Mutational series of a nanobody against a Chloroflexota ubiquitin-like domain-containing protein

The target was a ubiquitin-like domain-containing protein from Chloroflexota.

Target sequence: MTVKLVYRGKEYDVQEGMTVRDAIKKVGLQPETILAVHGGKLLTDDTILKSDMKTIKLVAVISGGSPLPCSRSLRTGEGWGEGVQ

Starting nanobody, numbered sequentially along the chain: EVQLLESGGGEVQPGGSLRLSCAASGFTSDNDWDSWYRQAPGKQREWVSVIYSDGGTDYAESVKGRFTISRDNAKNTLYLQMSSLRAEDTAVYYCARYIFLSEDGASISWGQGTLVTVKP

The two are predicted to dock like this:
Amino acid sequence: MTVKLVYRGKEYDVQEGMTVRDAIKKVGLQPETILAVHGGKLLTDDTILKSDMKTIKLVAVISGGSPLPCSRSLRTGEGWGEGVQ
Amino acid sequence: EVQLLESGGGEVQPGGSLRLSCAASGFTSDNDWDSWYRQAPGKQREWVSVIYSDGGTDYAESVKGRFTISRDNAKNTLYLQMSSLRAEDTAVYYCARYIFLSEDGASISWGQGTLVTVKP
């Protein structure tokens, strides 16, 4: 079963059962730049697509500063560094 | 341009309560959504809650039943009532406003954050 993603007037079919994040990546977009909306509500990027959703609207984030973390720690040898995720 | 300013953070014991505020100034529209996010030390920013333009709300599963988002449109202020606080709720809390510019584009404005520390 597929779910339809609509981005800027274009439609893309993706399989149900993947996350919103994975679906955005599959159609060639970056999840950090996209809001996913269904039924007038925000979908988080870990939401699992289901075929009964039918259609999900992808909205580009075009301004307002990125919500990205300030920095990332580098992984160091066997230990895992805090701030790497 | 929209400016957001969080307040109400502080230290609280486990099981305690805090109310965060987010004062907004500048441009507003009927299609704005408001949300709270948080970022714990060493972790990625995570979504907490959203309130939609029609007043509907959604919550992350980890905070359902303990946190309540609300908005006072007359004061252009967003709130997060937090109760039954746990150590894992320790984080910097950010408010955000989603401004839908068109069917295909949105702007997100972020506040600077307010620290909530839950400690014994």
């Amino acid at each position: 079963m597929t779910v339809k993603l609509v981005y800027r007037g274009k439609e893309y079919d993706v399989q149900e059962g993947m996350t919103v994040r994975d679906a955005i990546k599959k159609v060639g977009l970056q999840p950090e730049t996209i809001l996913a909306v269904h039924g007038g509500k925000l979908l988080t990027d870990d939401t699992i697509l289901k075929s009964d959703m039918k259609t999900i609207k992808l909205v580009a984030v075009i301004s307002g500063g990125s919500p990205l973390p300030c920095s990332r720690s580098l992984r160091t040898g066997e230990g895992w560094g805090e701030g790497v995720q | 341009e929209v400016q957001l300013l969080e307040s109400g953070g502080g230290e609280v014991q486990p099981g305690g309560s805090l109310r965060l505020s987010c004062a907004a100034s500048g441009f507003t529209s009927d299609n704005d959504w408001d949300s709270w996010y948080r970022q714990a030390p060493g972790k990625q920013r995570e979504w907490v809650s959203v309130i939609y333009s029609d007043g509907g709300t959604d919550y992350a599963e980890s905070v359902k039943g303990r946190f309540t988002i609300s908005r006072d449109n007359a004061k252009n202020t967003l709130y997060l009532q937090m109760s039954s606080l746990r150590a894992e709720d320790t984080a910097v809390y950010y408010c955000a406003r989603y401004i839908f510019l068109s069917e295909d584009g949105a702007s997100i404005s972020w506040g600077q954050g307010t620290l909530v520390t839950v400690k014994p």

All structures and changes in binding came from computational assessment of predicted interfaces, and none was measured.

(1) S107T altered a CDR3 serine that hydrogen-bonded to target S63. Introduced into the starting design, the initial template, it produced no net change in predicted binding and was not retained. In a shifted pose, T107 lay against target I62 and binder W110 reached target W80. These contacts may have offset those lost to S63 and between binder L101 and target I62.

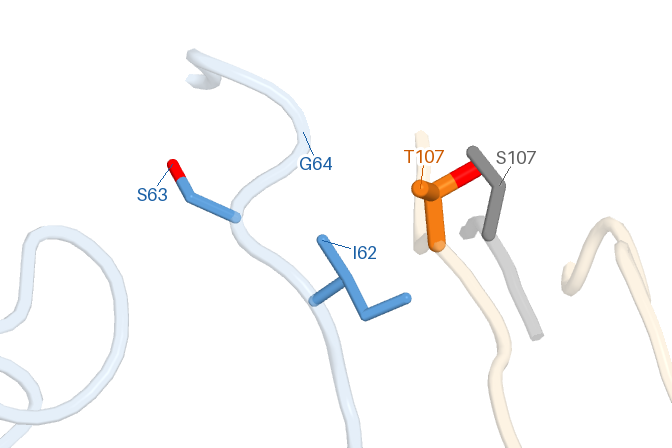
S107T is shown with the old side chain in gray, the new one in orange, and target I62, S63 and G64 in blue. In every panel, a dashed line is a polar contact in that particular model; some don't hold up in repeat predictions, and the text doesn't count them.

(2) Y98M replaced a CDR3 tyrosine resting on target L35 and L42. Given this mutation, the model expected essentially unaltered binding, and the template stood. M98 touched only L35, and binder L101 left target I62. A flexible hydrophobic chain could apparently stand in for the ring.

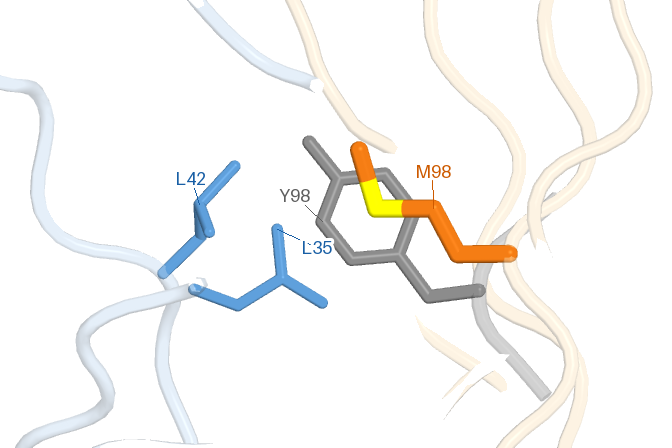
Y98M is shown with target L35 and L42.

(3) Y52E and F100T were combined. In CDR2, Y52 lay against target K41 and L42 and hydrogen-bonded to the L42 backbone, while F100 in CDR3 covered target L35 and V59. Put simply, the variant was predicted to stick far less tightly and was discarded. It could not be placed reliably on the target. Loss of aromatic packing was a plausible cause, although the mutations were not separated here.

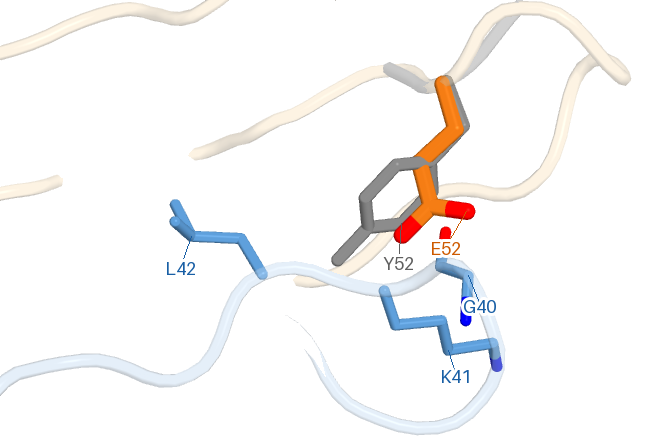
Y52E is shown near target G40, K41 and L42, with the variant overlaid on the template's pose.

(4) S107N and S109N changed two CDR3 serines, the first hydrogen-bonded to target S63 and the second lacking a stable partner. In the template, the pair left predicted binding about the same and was not kept. The pose moved, with N107 touching S63 and bonding to its side chain and backbone, while N109 stayed unengaged. Binder L101 lost target I62, perhaps cancelling any benefit.

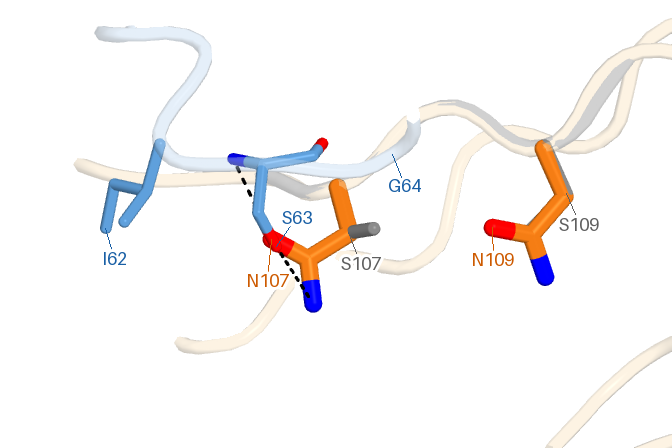
S107N and S109N are shown near target I62, S63 and G64, with the template overlaid on the new pose.

(5) D104E lengthened a CDR3 residue that touched target R8 and shared a backbone hydrogen bond with target A60. The model expected much the same binding, so the template remained. E104 preserved both interactions, suggesting that they were insensitive to an extra methylene group.

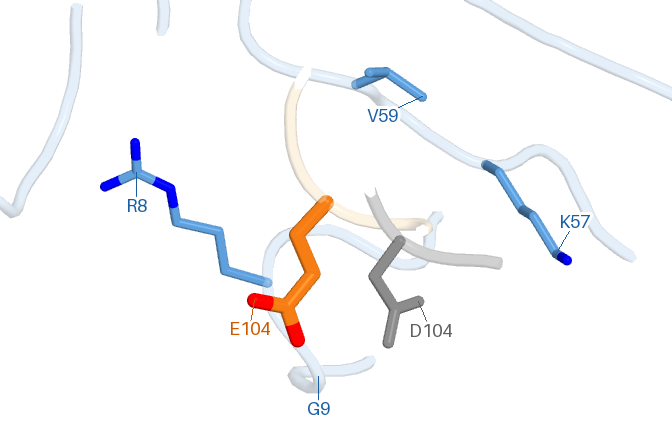
D104E is shown with target R8, G9, K57 and V59.

(6) A106I enlarged a CDR3 alanine whose backbone paired with that of target A60 and I62. The mutation made the modelled binder stick more tightly, and this variant became the template. I106 kept the pairing and reached target L35, V59 and V61, while binder F100 lost L35 and V59. The branched chain probably took over the covering of this hydrophobic strand surface.

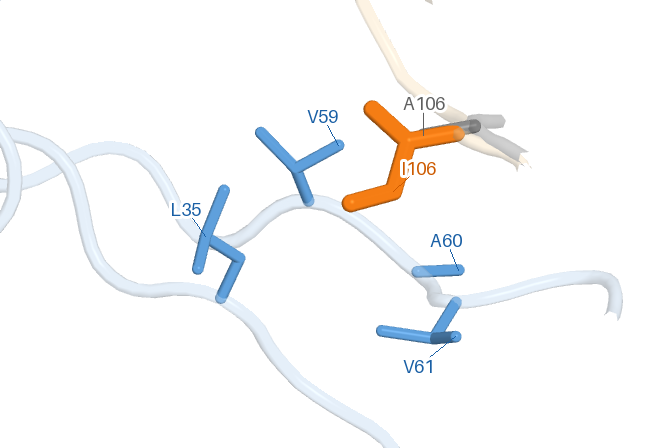
A106I is shown near target L35, V59, A60 and V61, with the previous binder overlaid on the new pose.

(7) W33S removed a CDR1 tryptophan lying across target V37, G40 and L42. Introduced into the template, it produced a large loss in predicted binding and was rejected. No dependable pose emerged. Serine was presumably too small and polar to replace the broad indole ring.

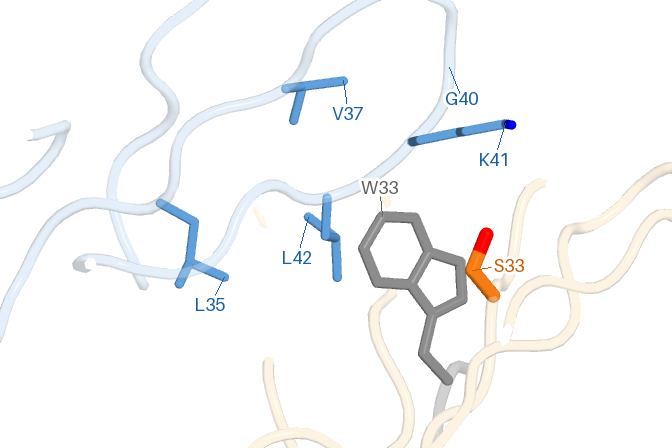
W33S is shown with target L35, V37, G40, K41 and L42.

(8) G105V added a side chain to a CDR3 glycine that only grazed target V59, A60 and I62. Given this mutation, the model expected improved binding, and it joined A106I in the template. V105 settled against I62 as the pose shifted, and binder W33 lost target L42. Valine may have helped both by burying nonpolar surface and by favoring an extended backbone beside the target strand.

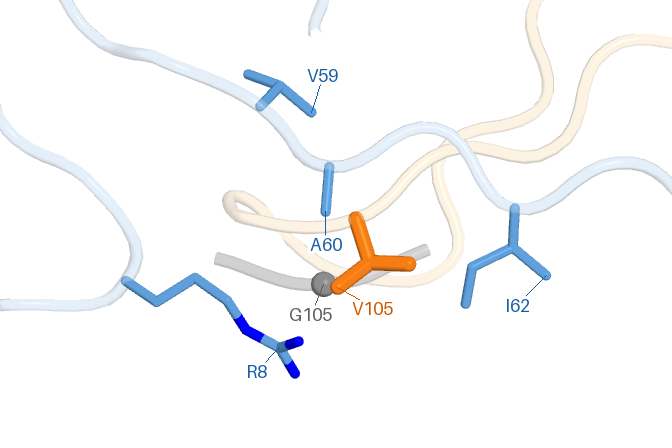
G105V is shown with target R8, V59, A60 and I62.

(9) Y52R was paired with I106L. Y52 had contacted target K41 and L42, and the I106 side chain target L35, V59 and V61. The variant was predicted to stick far less tightly and was set aside. L106 reproduced the isoleucine's contacts, but in the altered pose R52 touched target G40 and K41 and bonded to the backbone of G40 instead of L42. Binder W33 also lost G40. This pointed toward position 52 without isolating it.

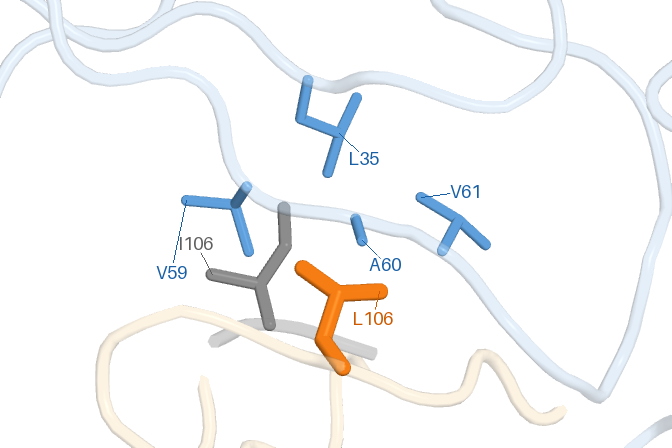
I106L is shown with target L35, V59, A60 and V61.

(10) W33L placed a smaller hydrophobic residue where tryptophan touched target V37 and G40. It produced a loss in predicted binding, leaving the template unchanged. L33 found no lasting contact, the pose moved, binder Y52 lost its packing against target L42, and binder E103 lost a salt bridge to target K57. Hydrophobicity without the indole's reach seemed insufficient.

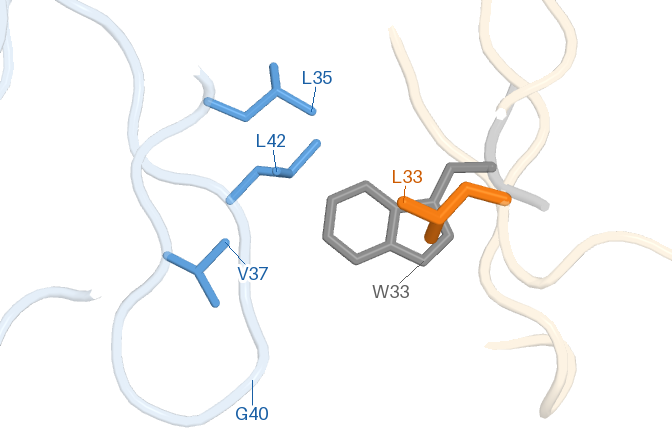
W33L is shown with target L35, V37, G40 and L42.

(11) I106P replaced the isoleucine that covered target L35, V59 and V61 and paired with the backbone of target A60 and I62. The model expected greatly diminished binding, and the mutation was dropped. The bound arrangement was uncertain, but proline lacks an amide hydrogen and probably disrupted the strand pairing.

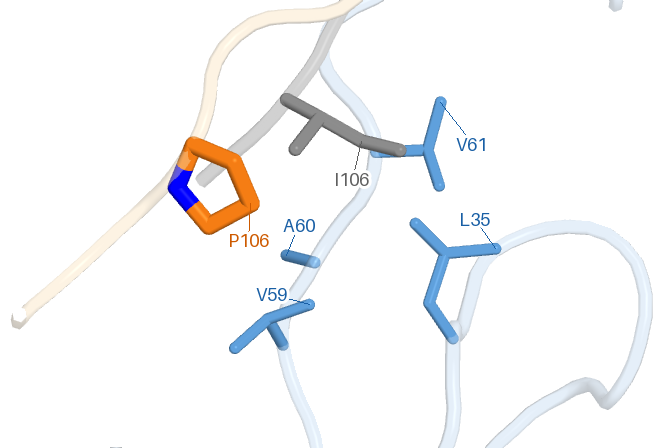
I106P is shown with target L35, V59, A60 and V61.

(12) I106A and I108L changed two CDR3 isoleucines, the first contacting target L35, V59 and V61, and the second V61 alone. Together they made the modelled binder stick more tightly, and both entered the template. A106 kept only its backbone bonds, while L108 held V61 and added backbone bonds to target I62 and G64. In the shifted pose, binder W33 gained target L35, K41 and L42, although binder V50 and Y52 no longer packed against L42 and binder E103 lost a hydrogen bond to target K57. Longer strand pairing and a better seated tryptophan may explain the result, but neither mutation could be credited alone.

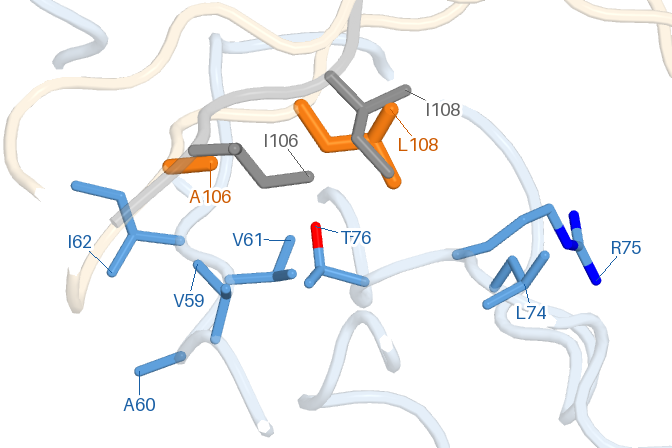
I106A and I108L are shown with target V59 to I62 and L74 to T76.

(13) Y52E, now alone, replaced the tyrosine that touched target K41 and bonded to the target L42 backbone. Introduced into the template, it produced a large loss in predicted binding and was not adopted. E52 kept both interactions and added a salt bridge to K41, so the contacts did not explain the loss. Partly burying a charge in place of a ring may have been costly.

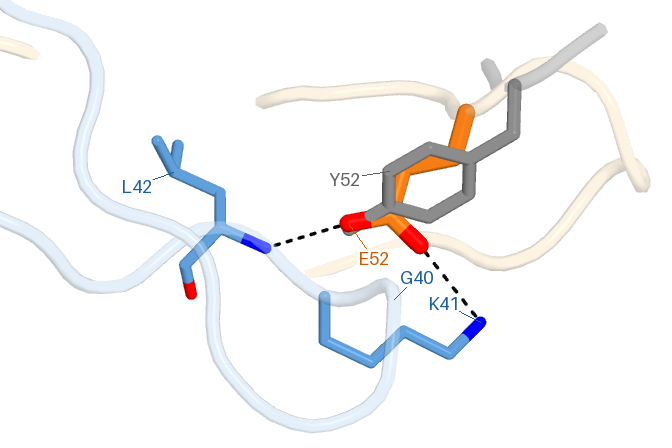
Y52E is shown with target G40, K41 and L42.

(14) Y52N and Y98F altered the tyrosine engaging target K41 and L42 and the one resting on target L35. Given both, the model expected much weaker binding, and the template was retained. N52 bonded only to the target G40 backbone, and F98 stayed on L35, which binder W33 lost. Position 52 seemed the likelier cause in light of variant 13, though Y98F was not tested alone.

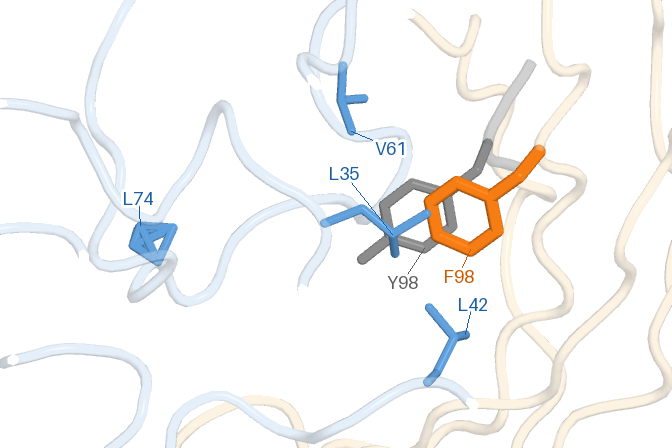
Y98F is shown with target L35, L42, V61 and L74.

(15) L108T replaced the leucine that touched target V61 and paired with the backbone of target I62 and G64. Put simply, the binder was predicted to stick less tightly, and leucine was kept. T108 had the same partners, leaving no evident cause, although a smaller, more polar side chain might have shielded V61 less well.

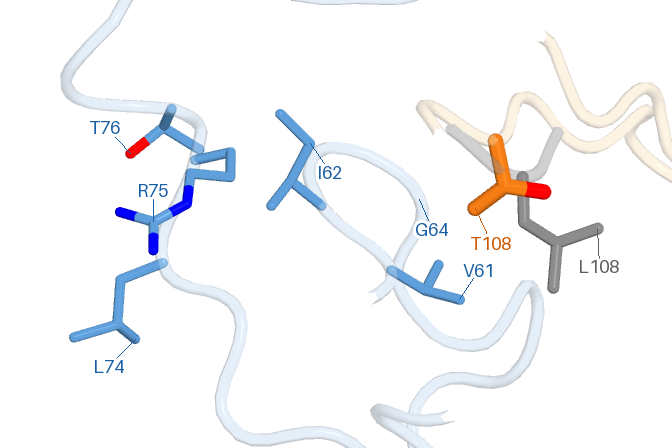
L108T is shown with target V61, I62, G64 and L74 to T76.

(16) Y98W and S107Y enlarged a tyrosine contacting target L35 and a serine that now only brushed target I62. The pair produced a loss in predicted binding and was not carried forward. W98 reached target L35 and V61, and Y107 target I62 and G64, but the pose moved and binder W33 lost L35. The added bulk may have disturbed the existing fit.

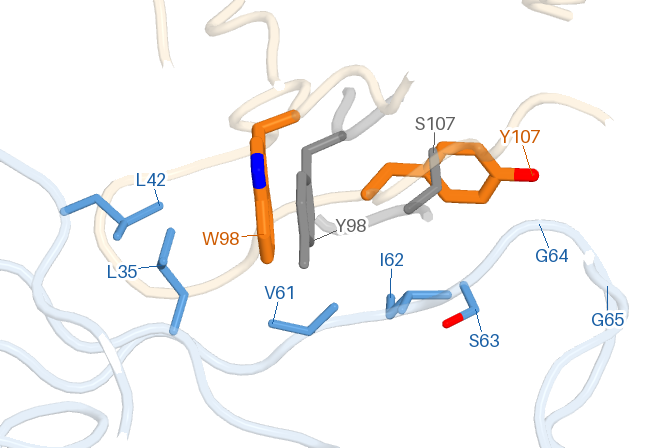
S107Y and Y98W are shown with target L35, L42 and V61 to G65.

(17) W33H was combined with A106Y. W33 had spanned target L35, V37, G40, K41 and L42, and A106 had paired with target A60 and I62. The model expected sharply diminished binding, and the template stood. No trustworthy pose was obtained. A smaller ring at 33, crowding at 106, or both could have been responsible.

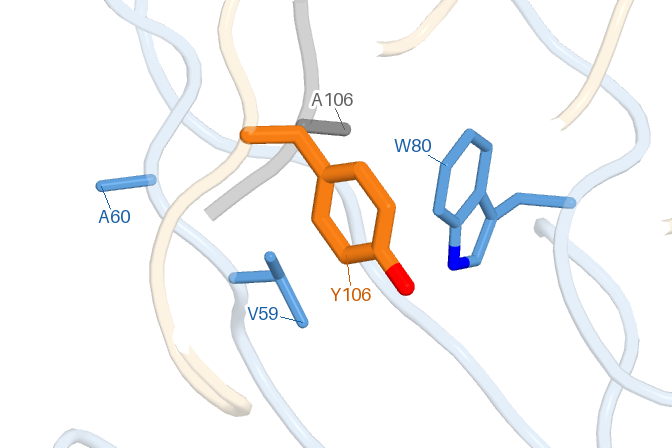
A106Y is shown with target V59, A60 and W80.

Variant 12 ranked highest overall. It differed from the start by G105V and I108L, had a confidently modelled interface, and was predicted to bind far better.

Final sequence: EVQLLESGGGEVQPGGSLRLSCAASGFTSDNDWDSWYRQAPGKQREWVSVIYSDGGTDYAESVKGRFTISRDNAKNTLYLQMSSLRAEDTAVYYCARYIFLSEDVASLSWGQGTLVTVKP

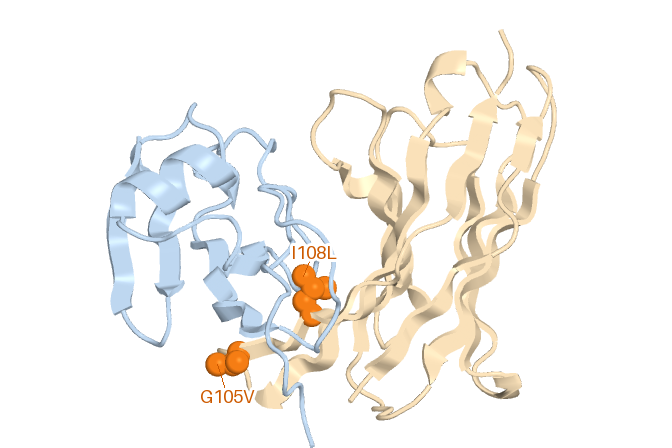
The final complex is shown with the target in pale blue, the binder in pale orange, and side chains differing from the start as orange spheres.

Overall, the predictions favored aromatic binder residues against the target surface from L35 to L42: tryptophan at 33 for broad coverage, and tyrosine at 52 beside target K41 and the L42 backbone. They also favored a CDR3 paired with the target backbone from A60 to G64 through binder positions 104, 106 and 108, with valine at 105 against target I62 and leucine at 108 against target V61. At binder position 106, isoleucine helped in the starting context, whereas the best design combined alanine with L108. Methionine at binder position 98, glutamate at 104, and threonine or asparagine at 107 were tolerated in the starting design.

The predictions disfavored smaller residues at binder position 33, every variant replacing Y52, proline at 106, threonine at 108, and combined enlargement of 98 and 107. Added contacts, even a salt bridge, did not by themselves ensure stronger predicted binding.